Scientist: The target is a WXG100 family type VII secretion target protein from Actinomycetes: MPTFENPAADADEVQAALRALAHATRSIDDPRQVYSVLGSLTSAIASLSQSLHQLAAFHDGEVKKGVWVAGDSRAGRVATYQVSWELHRAGEILRQVSESIASAHNAESRITYTHRDFPDLSEAPHRSAGQGLSL

The starting minibinder is: NRRKEWLEYMMKIAKRFIKELKKELKEFSKDESSSGDGSEEDKELLKELKDMLKRMKEFLKELREKLKAD

In silico complex, binder last:
């Protein structure tokens, strides 16, 4: 369950959910599931991008967060720059990934499917039209 | 345009980091001249600093190309 207050616990939940999704997507046979997954992943990746930028921002200046203070050494400063830079770069990459998934999500909505057992009729809950499933 | 605004934000961040890394390089050169001898750790750190600066400049160039392409 998400905590909204414990980022380490929430990251563990993300890891478990992504493992479950990788397993579940091996057996997709309903285009409504594809459409739903793409929509959810668009938002999830955007949120992950934001989280990476926030983790990077923790490293971007003089830190006055509770009782922790970073040591003042050149090696430490360079490491701080590296962590911040890699996380900001990763966040931008994820933003581009989210855009790509959103594009696929939109394209999926334009596909008309025909049900194998009832080729002239759709019985999907969100559709009543005679052609296949609409996304 | 959110995409354009986002690219401009990332360029601002990259430019800021490049400025900070150049500042560290300048300070590193001053310290090395004063001591007259650099340690093996200092040589590795200098290499890491230069490599990081190179990668950030390449990333900034990529962002500029994306912004021009809209």
């Amino acid at each position: 369950m998400p905590t909204f207050e414990n980022p380490a616990a929430d990251a563990d939940e993300v890891q478990a959910a992504l493992r479950a999704l990788a397993h579940a997507t091996r057996s997709i046979d309903d285009p409504r599931q594809v459409y739903s997954v793409l929509g959810s992943l668009t938002s999830a990746i955007a949120s992950l991008s934001q989280s990476l930028h926030q983790l990077a921002a923790f490293h971007d200046g003089e830190v006055k967060k509770g009782v922790w203070v970073a040591g003042d050494s050149r090696a430490g400063r360079v490491a701080t720059y590296q962590v911040s830079w890699e996380l900001h770069r990763a966040g931008e990459i994820l933003r581009q990934v989210s855009e790509s998934i959103a594009s696929a999500h939109n394209a999926e909505s334009r596909i008309t499917y025909t049900h194998r057992d009832f080729p002239d009729l759709s019985e999907a809950p969100h559709r009543s039209a005679g052609q296949g499933l609409s996304l | 345009n959110r995409r354009k605004e986002w690219l401009e934000y990332m360029m601002k961040i990259a430019k800021r980091f490049i400025k900070e890394l150049k500042k560290e390089l300048k300070e590193f050169s001053k310290d090395e001249s004063s001591s007259g001898d650099g340690s093996e750790e200092d040589k590795e750190l200098l290499k890491e600093l230069k490599d990081m600066l190179k990668r950030m400049k390449e990333f900034l160039k990529e962002l500029r190309e994306k912004l021009k392409a809209d």

How does it sit?

Colleague: Its two helices lie along a helical face of the target. Binder W6, M10, F17 and F59 cover the patch around target H53, W85, H88 and E92. Further along, binder L21, L49 and M52 meet target V78 and Y81, while binder E24 and D31 pair with target R77 and R74. All structures and outcomes here are computed, not measured.

Scientist: What does E27K do? Binder E27, on the first helix, only grazes target R74.

Colleague: Predicted binding is about the same, so the parent sequence stays. The lysine sits near the like charge of target R77, but this position seems too peripheral for that to matter.

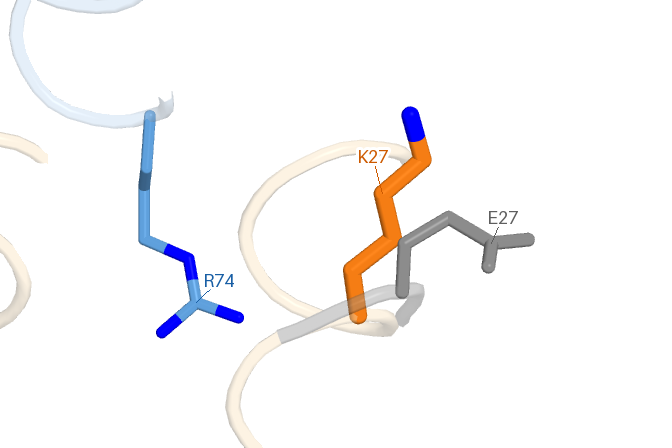
E27K beside target R74, with the old side chain gray, the new one orange and the target blue. The close-ups each come from a single predicted structure, whose polar contacts are dashed; the text goes by what most predictions agree on, which may be fewer bonds.

Scientist: And E27I+K66R? Binder K66, on the second helix, rests against target Q96.

Colleague: Again there is no appreciable predicted change, and neither is kept. I27 has no lasting contact, while R66 stays on target Q96 and approaches the positive target R95. Lysine to arginine preserves the charge, which may explain the tolerance.

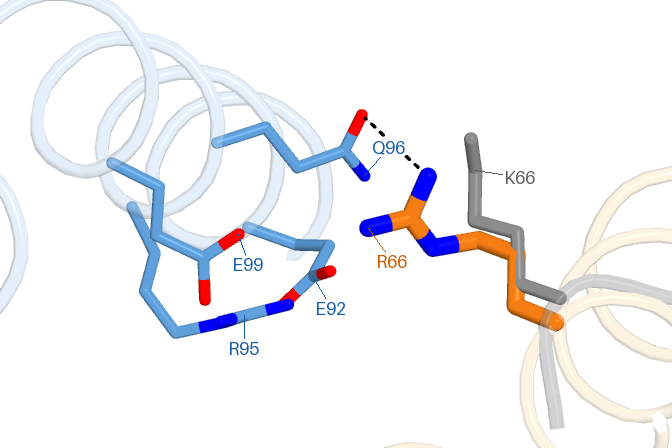
K66R with target E92, R95, Q96 and E99.

Scientist: Next is F17N+L45E. Binder F17 lies on target S84, W85 and H88, and binder L45 on target R74, A75 and V78.

Colleague: This candidate is expected to enhance affinity and becomes the parent sequence. N17 touches target Y81, and E45 has no stable partner. Elsewhere, binder R3 forms a salt bridge with target E92, and binder Y9 a hydrogen bond with target D60. Removing bulk may let the helices settle differently, though neither substitution can be credited alone.

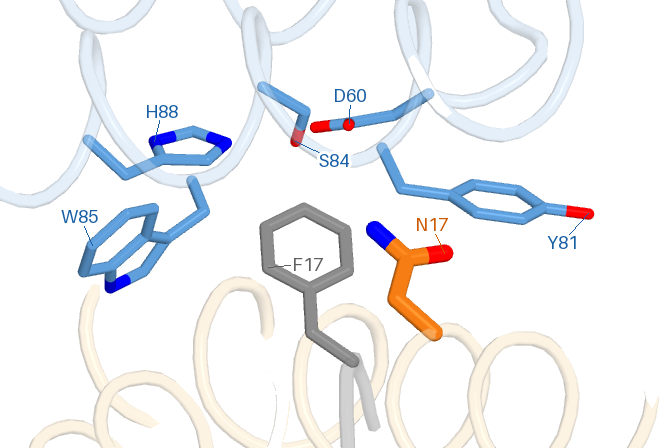
F17N with target D60, Y81, S84, W85 and H88.

Scientist: What about M10L+I13H? Binder M10 contacts target H53, H88 and E92, and binder I13 now leans on target D60.

Colleague: The pair is computed to be unfavorable and is dropped. L10 keeps the same neighbors, and H13 adds hydrogen bonds to target D60 and S84, so the contacts don't explain the loss.

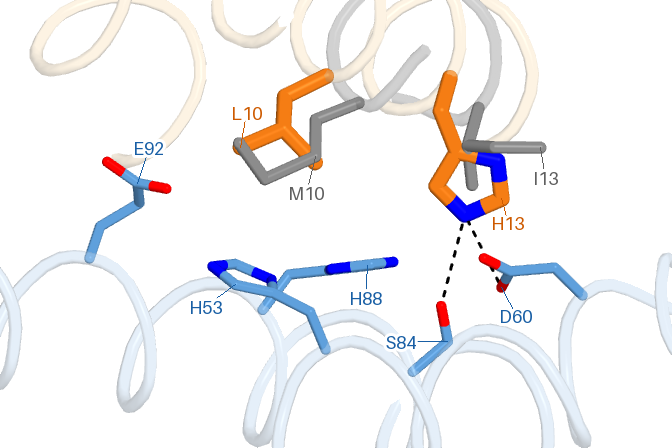
M10L+I13H with target H53, D60, S84, H88 and E92.

Scientist: Then R3Q+D31T, at opposite ends of the first helix? Binder R3 pairs with target E92 and lies against target R95, while binder D31 pairs with target R74.

Colleague: Predicted binding is weaker, so the parent sequence stands. Q3 hydrogen-bonds to target R95, but T31 has no regular contact. Both salt bridges disappear, and a neutral hydrogen bond probably cannot make up for them.

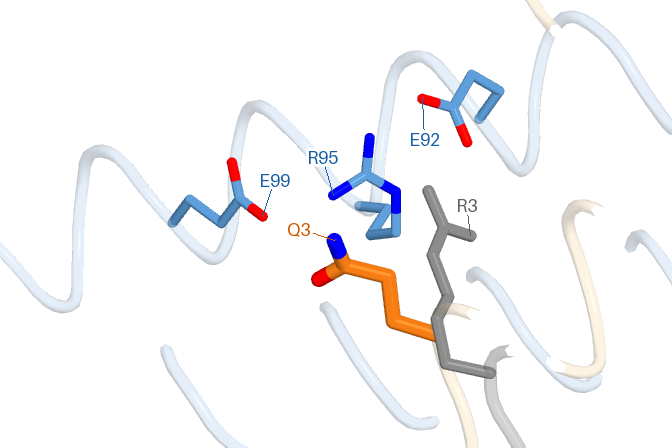
R3Q with target E92, R95 and E99.

Scientist: How does R16K+F28D fare? Binder R16 hydrogen-bonds to the backbone of target D60, and binder F28 lies against target R74.

Colleague: It gives a predicted loss and is not kept. K16 preserves the backbone bond, and D28 even gains a salt bridge to target R74. Perhaps a broad ring covers that arginine better than a short acid does, but the lysine could also be responsible.

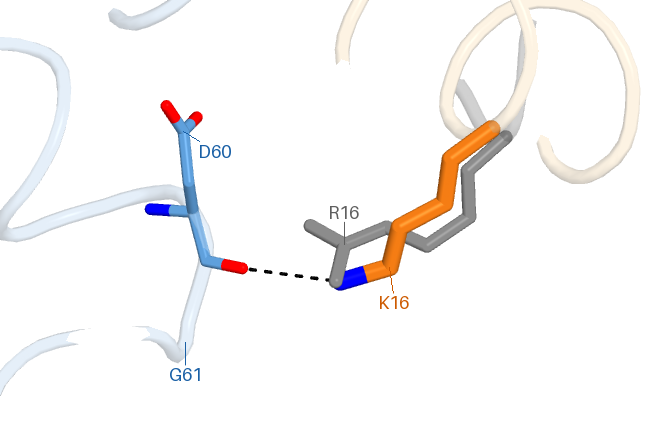
R16K with target D60 and G61.

Scientist: Consider E24Y+M56Q. Binder E24 touches target R74 and V78 and pairs with target R77. Binder M56 rests on target W85.

Colleague: Predicted affinity is essentially level, and the parent sequence remains. Y24 lies against both target arginines and hydrogen-bonds to R77, which may compensate for the lost salt bridge. Q56 only brushes target Y81 and W85.

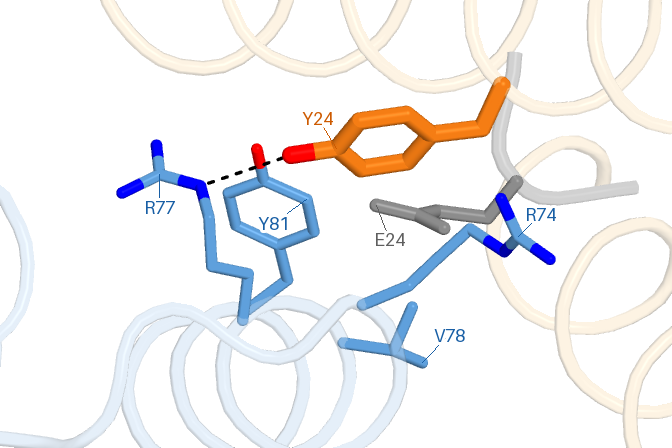
E24Y with target R74, R77, V78 and Y81.

Scientist: And I13K+L21Y? Binder I13 sits against target D60, and binder L21 against target Y81.

Colleague: This is predicted to bind far worse and is discarded. The placement of the binder becomes too uncertain to describe new contacts. Burying a charge or crowding in a larger ring could be at fault, but that is conjecture.

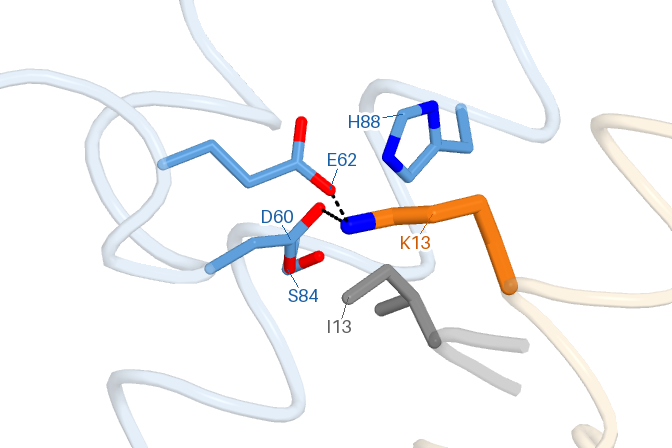
I13K with target D60, E62, S84 and H88.

Scientist: What of F59W alone? Binder F59, on the second helix, nestles among target W85, H88, R89 and E92.

Colleague: It is a predicted gain and joins the parent sequence. Tryptophan keeps those neighbors, and its larger ring probably covers the patch more fully. Elsewhere, binder W6 reaches target H88, binder R16 pairs with target E62, and binder E45 touches target R74.

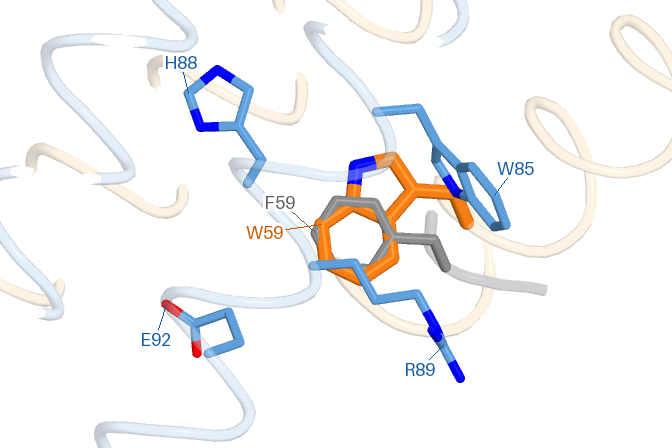
F59W with target W85, H88, R89 and E92.

Scientist: A helical turn away, binder M56 lies on target W85. What does M56I do?

Colleague: The computed effect is neutral, so methionine stays. I56 merely skims target Y81, and binder W59 loses touch with target R89. In this parent sequence, those contacts seem dispensable.

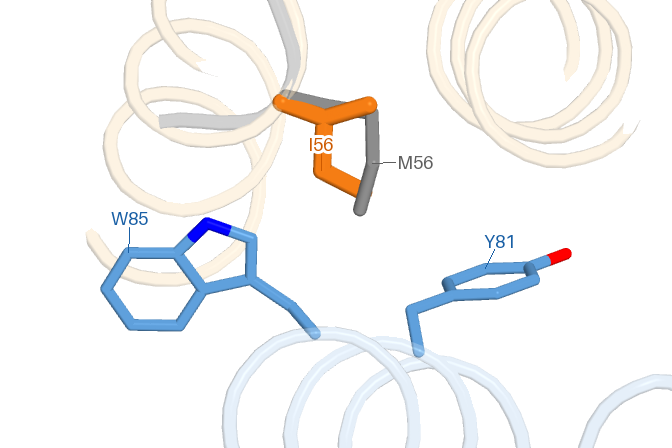
M56I with target Y81 and W85.

Scientist: Now Y9K+F28Q. Binder Y9 contacts target A57, D60, E62 and H88, with a hydrogen bond to D60. Binder F28 covers target R74.

Colleague: That is expected to reduce affinity sharply, and it is set aside. K9 has just a salt bridge to target E62, while Q28 stays on target R74 and hydrogen-bonds to it. Binder M10 also leaves target H53. The new polar links probably cannot replace the surface the rings supplied, though their shares are unknown.

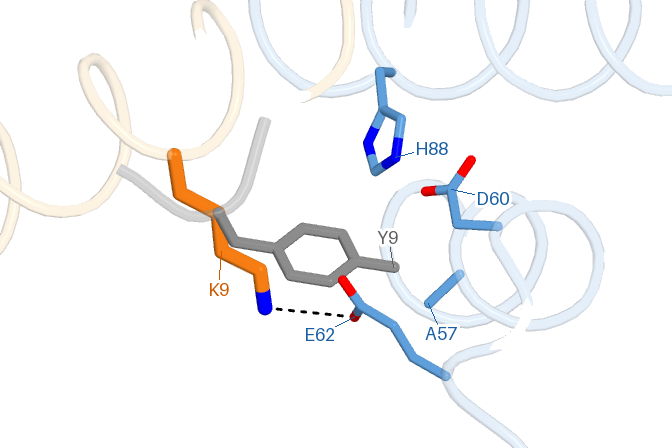
Y9K with target A57, D60, E62 and H88.

Scientist: How about M52N+R55G on the second helix? Binder M52 meets target Y81 and Q82, and binder R55 lies on target W85.

Colleague: Predicted binding is stronger, and both are carried forward. N52 still touches target Q82 and hydrogen-bonds to target W85 and the backbone of target V78. G55 scarcely reaches the target, while binder L21 and E24 gain contact with V78. A short amide with well-placed partners, plus less bulk beside it, may allow a closer fit. The two effects cannot be separated.

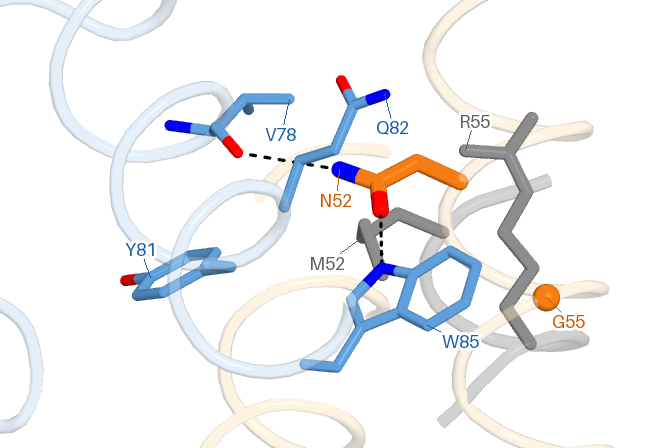
M52N+R55G with target V78, Y81, Q82 and W85.

Scientist: What happens with M10H? Binder M10 still spans target H53, H88 and E92.

Colleague: There is a large predicted loss, so it is not adopted. H10 retains only target H88, and binder Y9 and I13 both lose target D60. A rigid, polar ring apparently cannot fill this space as flexible methionine does, and the neighboring contacts suffer too.

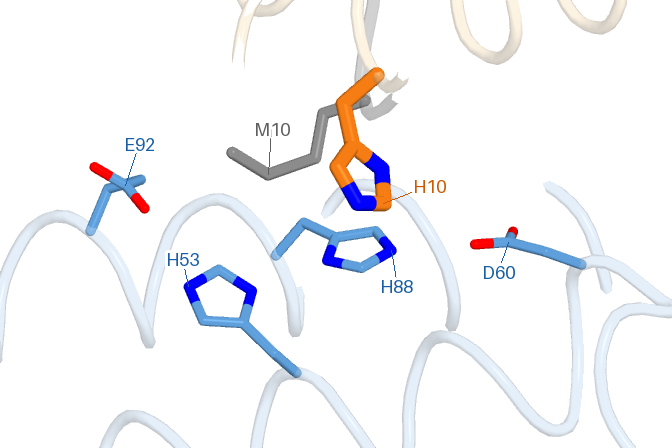
M10H with target H53, D60, H88 and E92.

Scientist: And L21F+D70L? Binder L21 touches target V78 and Y81, while D70, at the binder's tail, has no consistent contact.

Colleague: Expected affinity hardly moves, and the parent sequence is retained. F21 has the same partners as leucine, and L70 has none. Target D60 trades its hydrogen bond from binder Y9 for one from binder N17. The ring seems to fit without adding much.

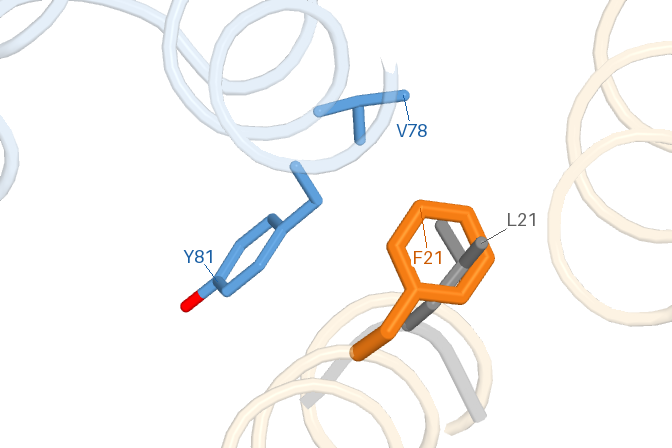
L21F with target V78 and Y81.

Scientist: Binder M56 now touches both target Y81 and W85. What does M56V give?

Colleague: It is predicted to bind worse and is dropped. V56 keeps target W85 but loses Y81. Valine may be too short, and it favors helices less than methionine does. Isoleucine and glutamine were tolerated here, but in earlier parent sequences that still had binder M52 to cover target Y81.

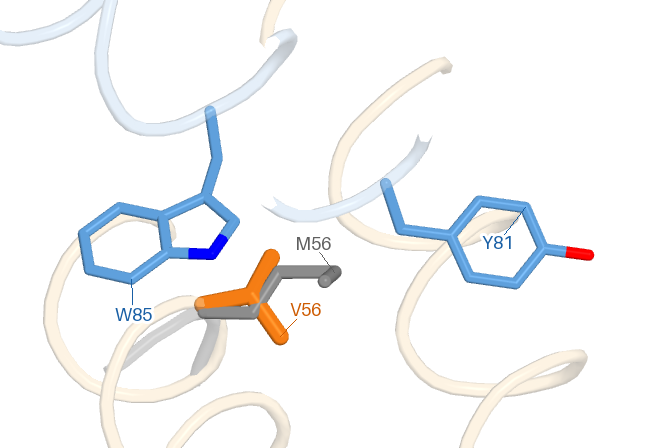
M56V with target Y81 and W85.

Scientist: What about R3M? Binder R3 pairs with target E92, while also lying against the like-charged target R95.

Colleague: The substitution is computed to be unfavorable, so arginine stays. M3 still rests on target R95 but cannot form the salt bridge. As glutamine also lacked it, the attraction to target E92 likely outweighs the nearby repulsion.

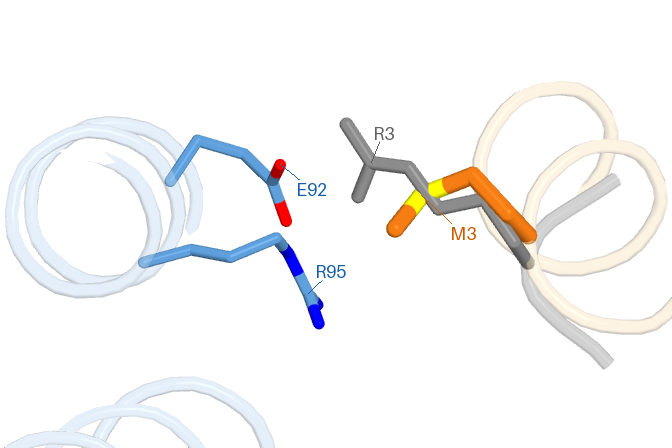
R3M with target E92 and R95.

Scientist: And L21F+K66E? Binder L21 lies on target V78 and Y81, and binder K66 now rests on target E92.

Colleague: This candidate is expected to reduce affinity and is not kept. F21 holds the same contacts, and E66 gains a salt bridge to target R95 and a hydrogen bond to target Q96. Binder E24, however, loses its salt bridge to target R74. Since L21F appeared in a neutral pair, suspicion falls on K66E, perhaps for placing an acid near target E92.

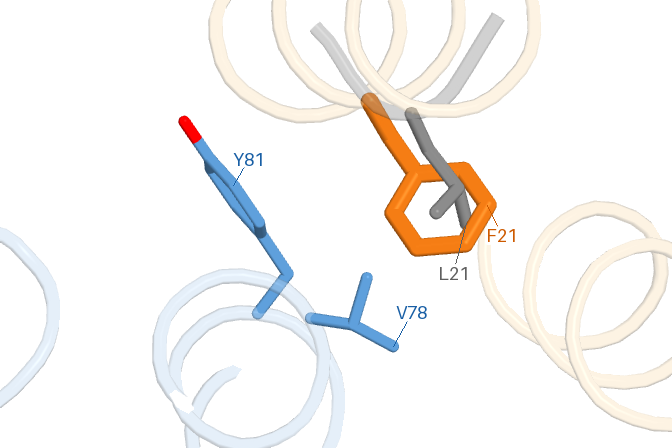
L21F with target V78 and Y81.

Scientist: Which design comes out best overall?

Colleague: The one carrying F17N+L45E+M52N+R55G+F59W. It is predicted to bind far better than the start, with a confidently modelled interface: NRRKEWLEYMMKIAKRNIKELKKELKEFSKDESSSGDGSEEDKEELKELKDNLKGMKEWLKELREKLKAD

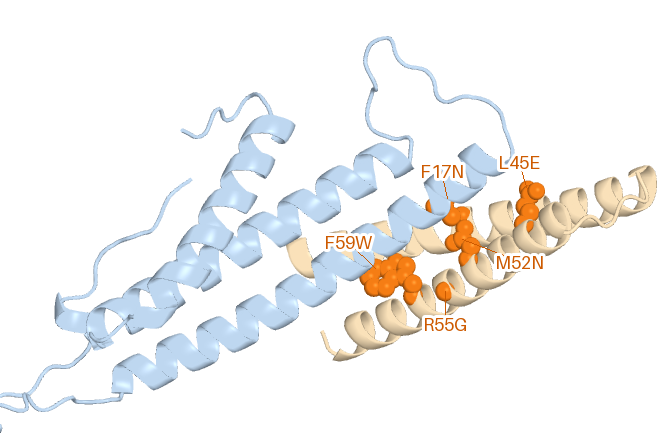
The final complex, with the target pale blue, the binder pale orange and side chains that differ from the start as orange spheres.

Scientist: So what does this target want from a binder?

Colleague: The predictions favor tryptophan at binder position 59, over target W85, H88, R89 and E92, and methionine at 10, against target H53 and H88. They also favor arginine at 3 for target E92, and a side chain longer than valine at 56, near target Y81 and W85.

Paired substitutions give less certain support to small amides at binder positions 17 and 52, the latter hydrogen-bonding to target V78 and W85. They likewise support keeping binder Y9 and I13 by target D60, L21 on target V78 and Y81, and F28 and D31 at target R74. Binder positions 27 and 70 appear tolerant.

The predictions argue against histidine at binder position 10, losing the charge at 3 and, more tentatively, an acid at 66 or polar replacements for the rings at 9 and 28. An added hydrogen bond or salt bridge is not enough by itself, since several candidates gain one and are still predicted to bind worse.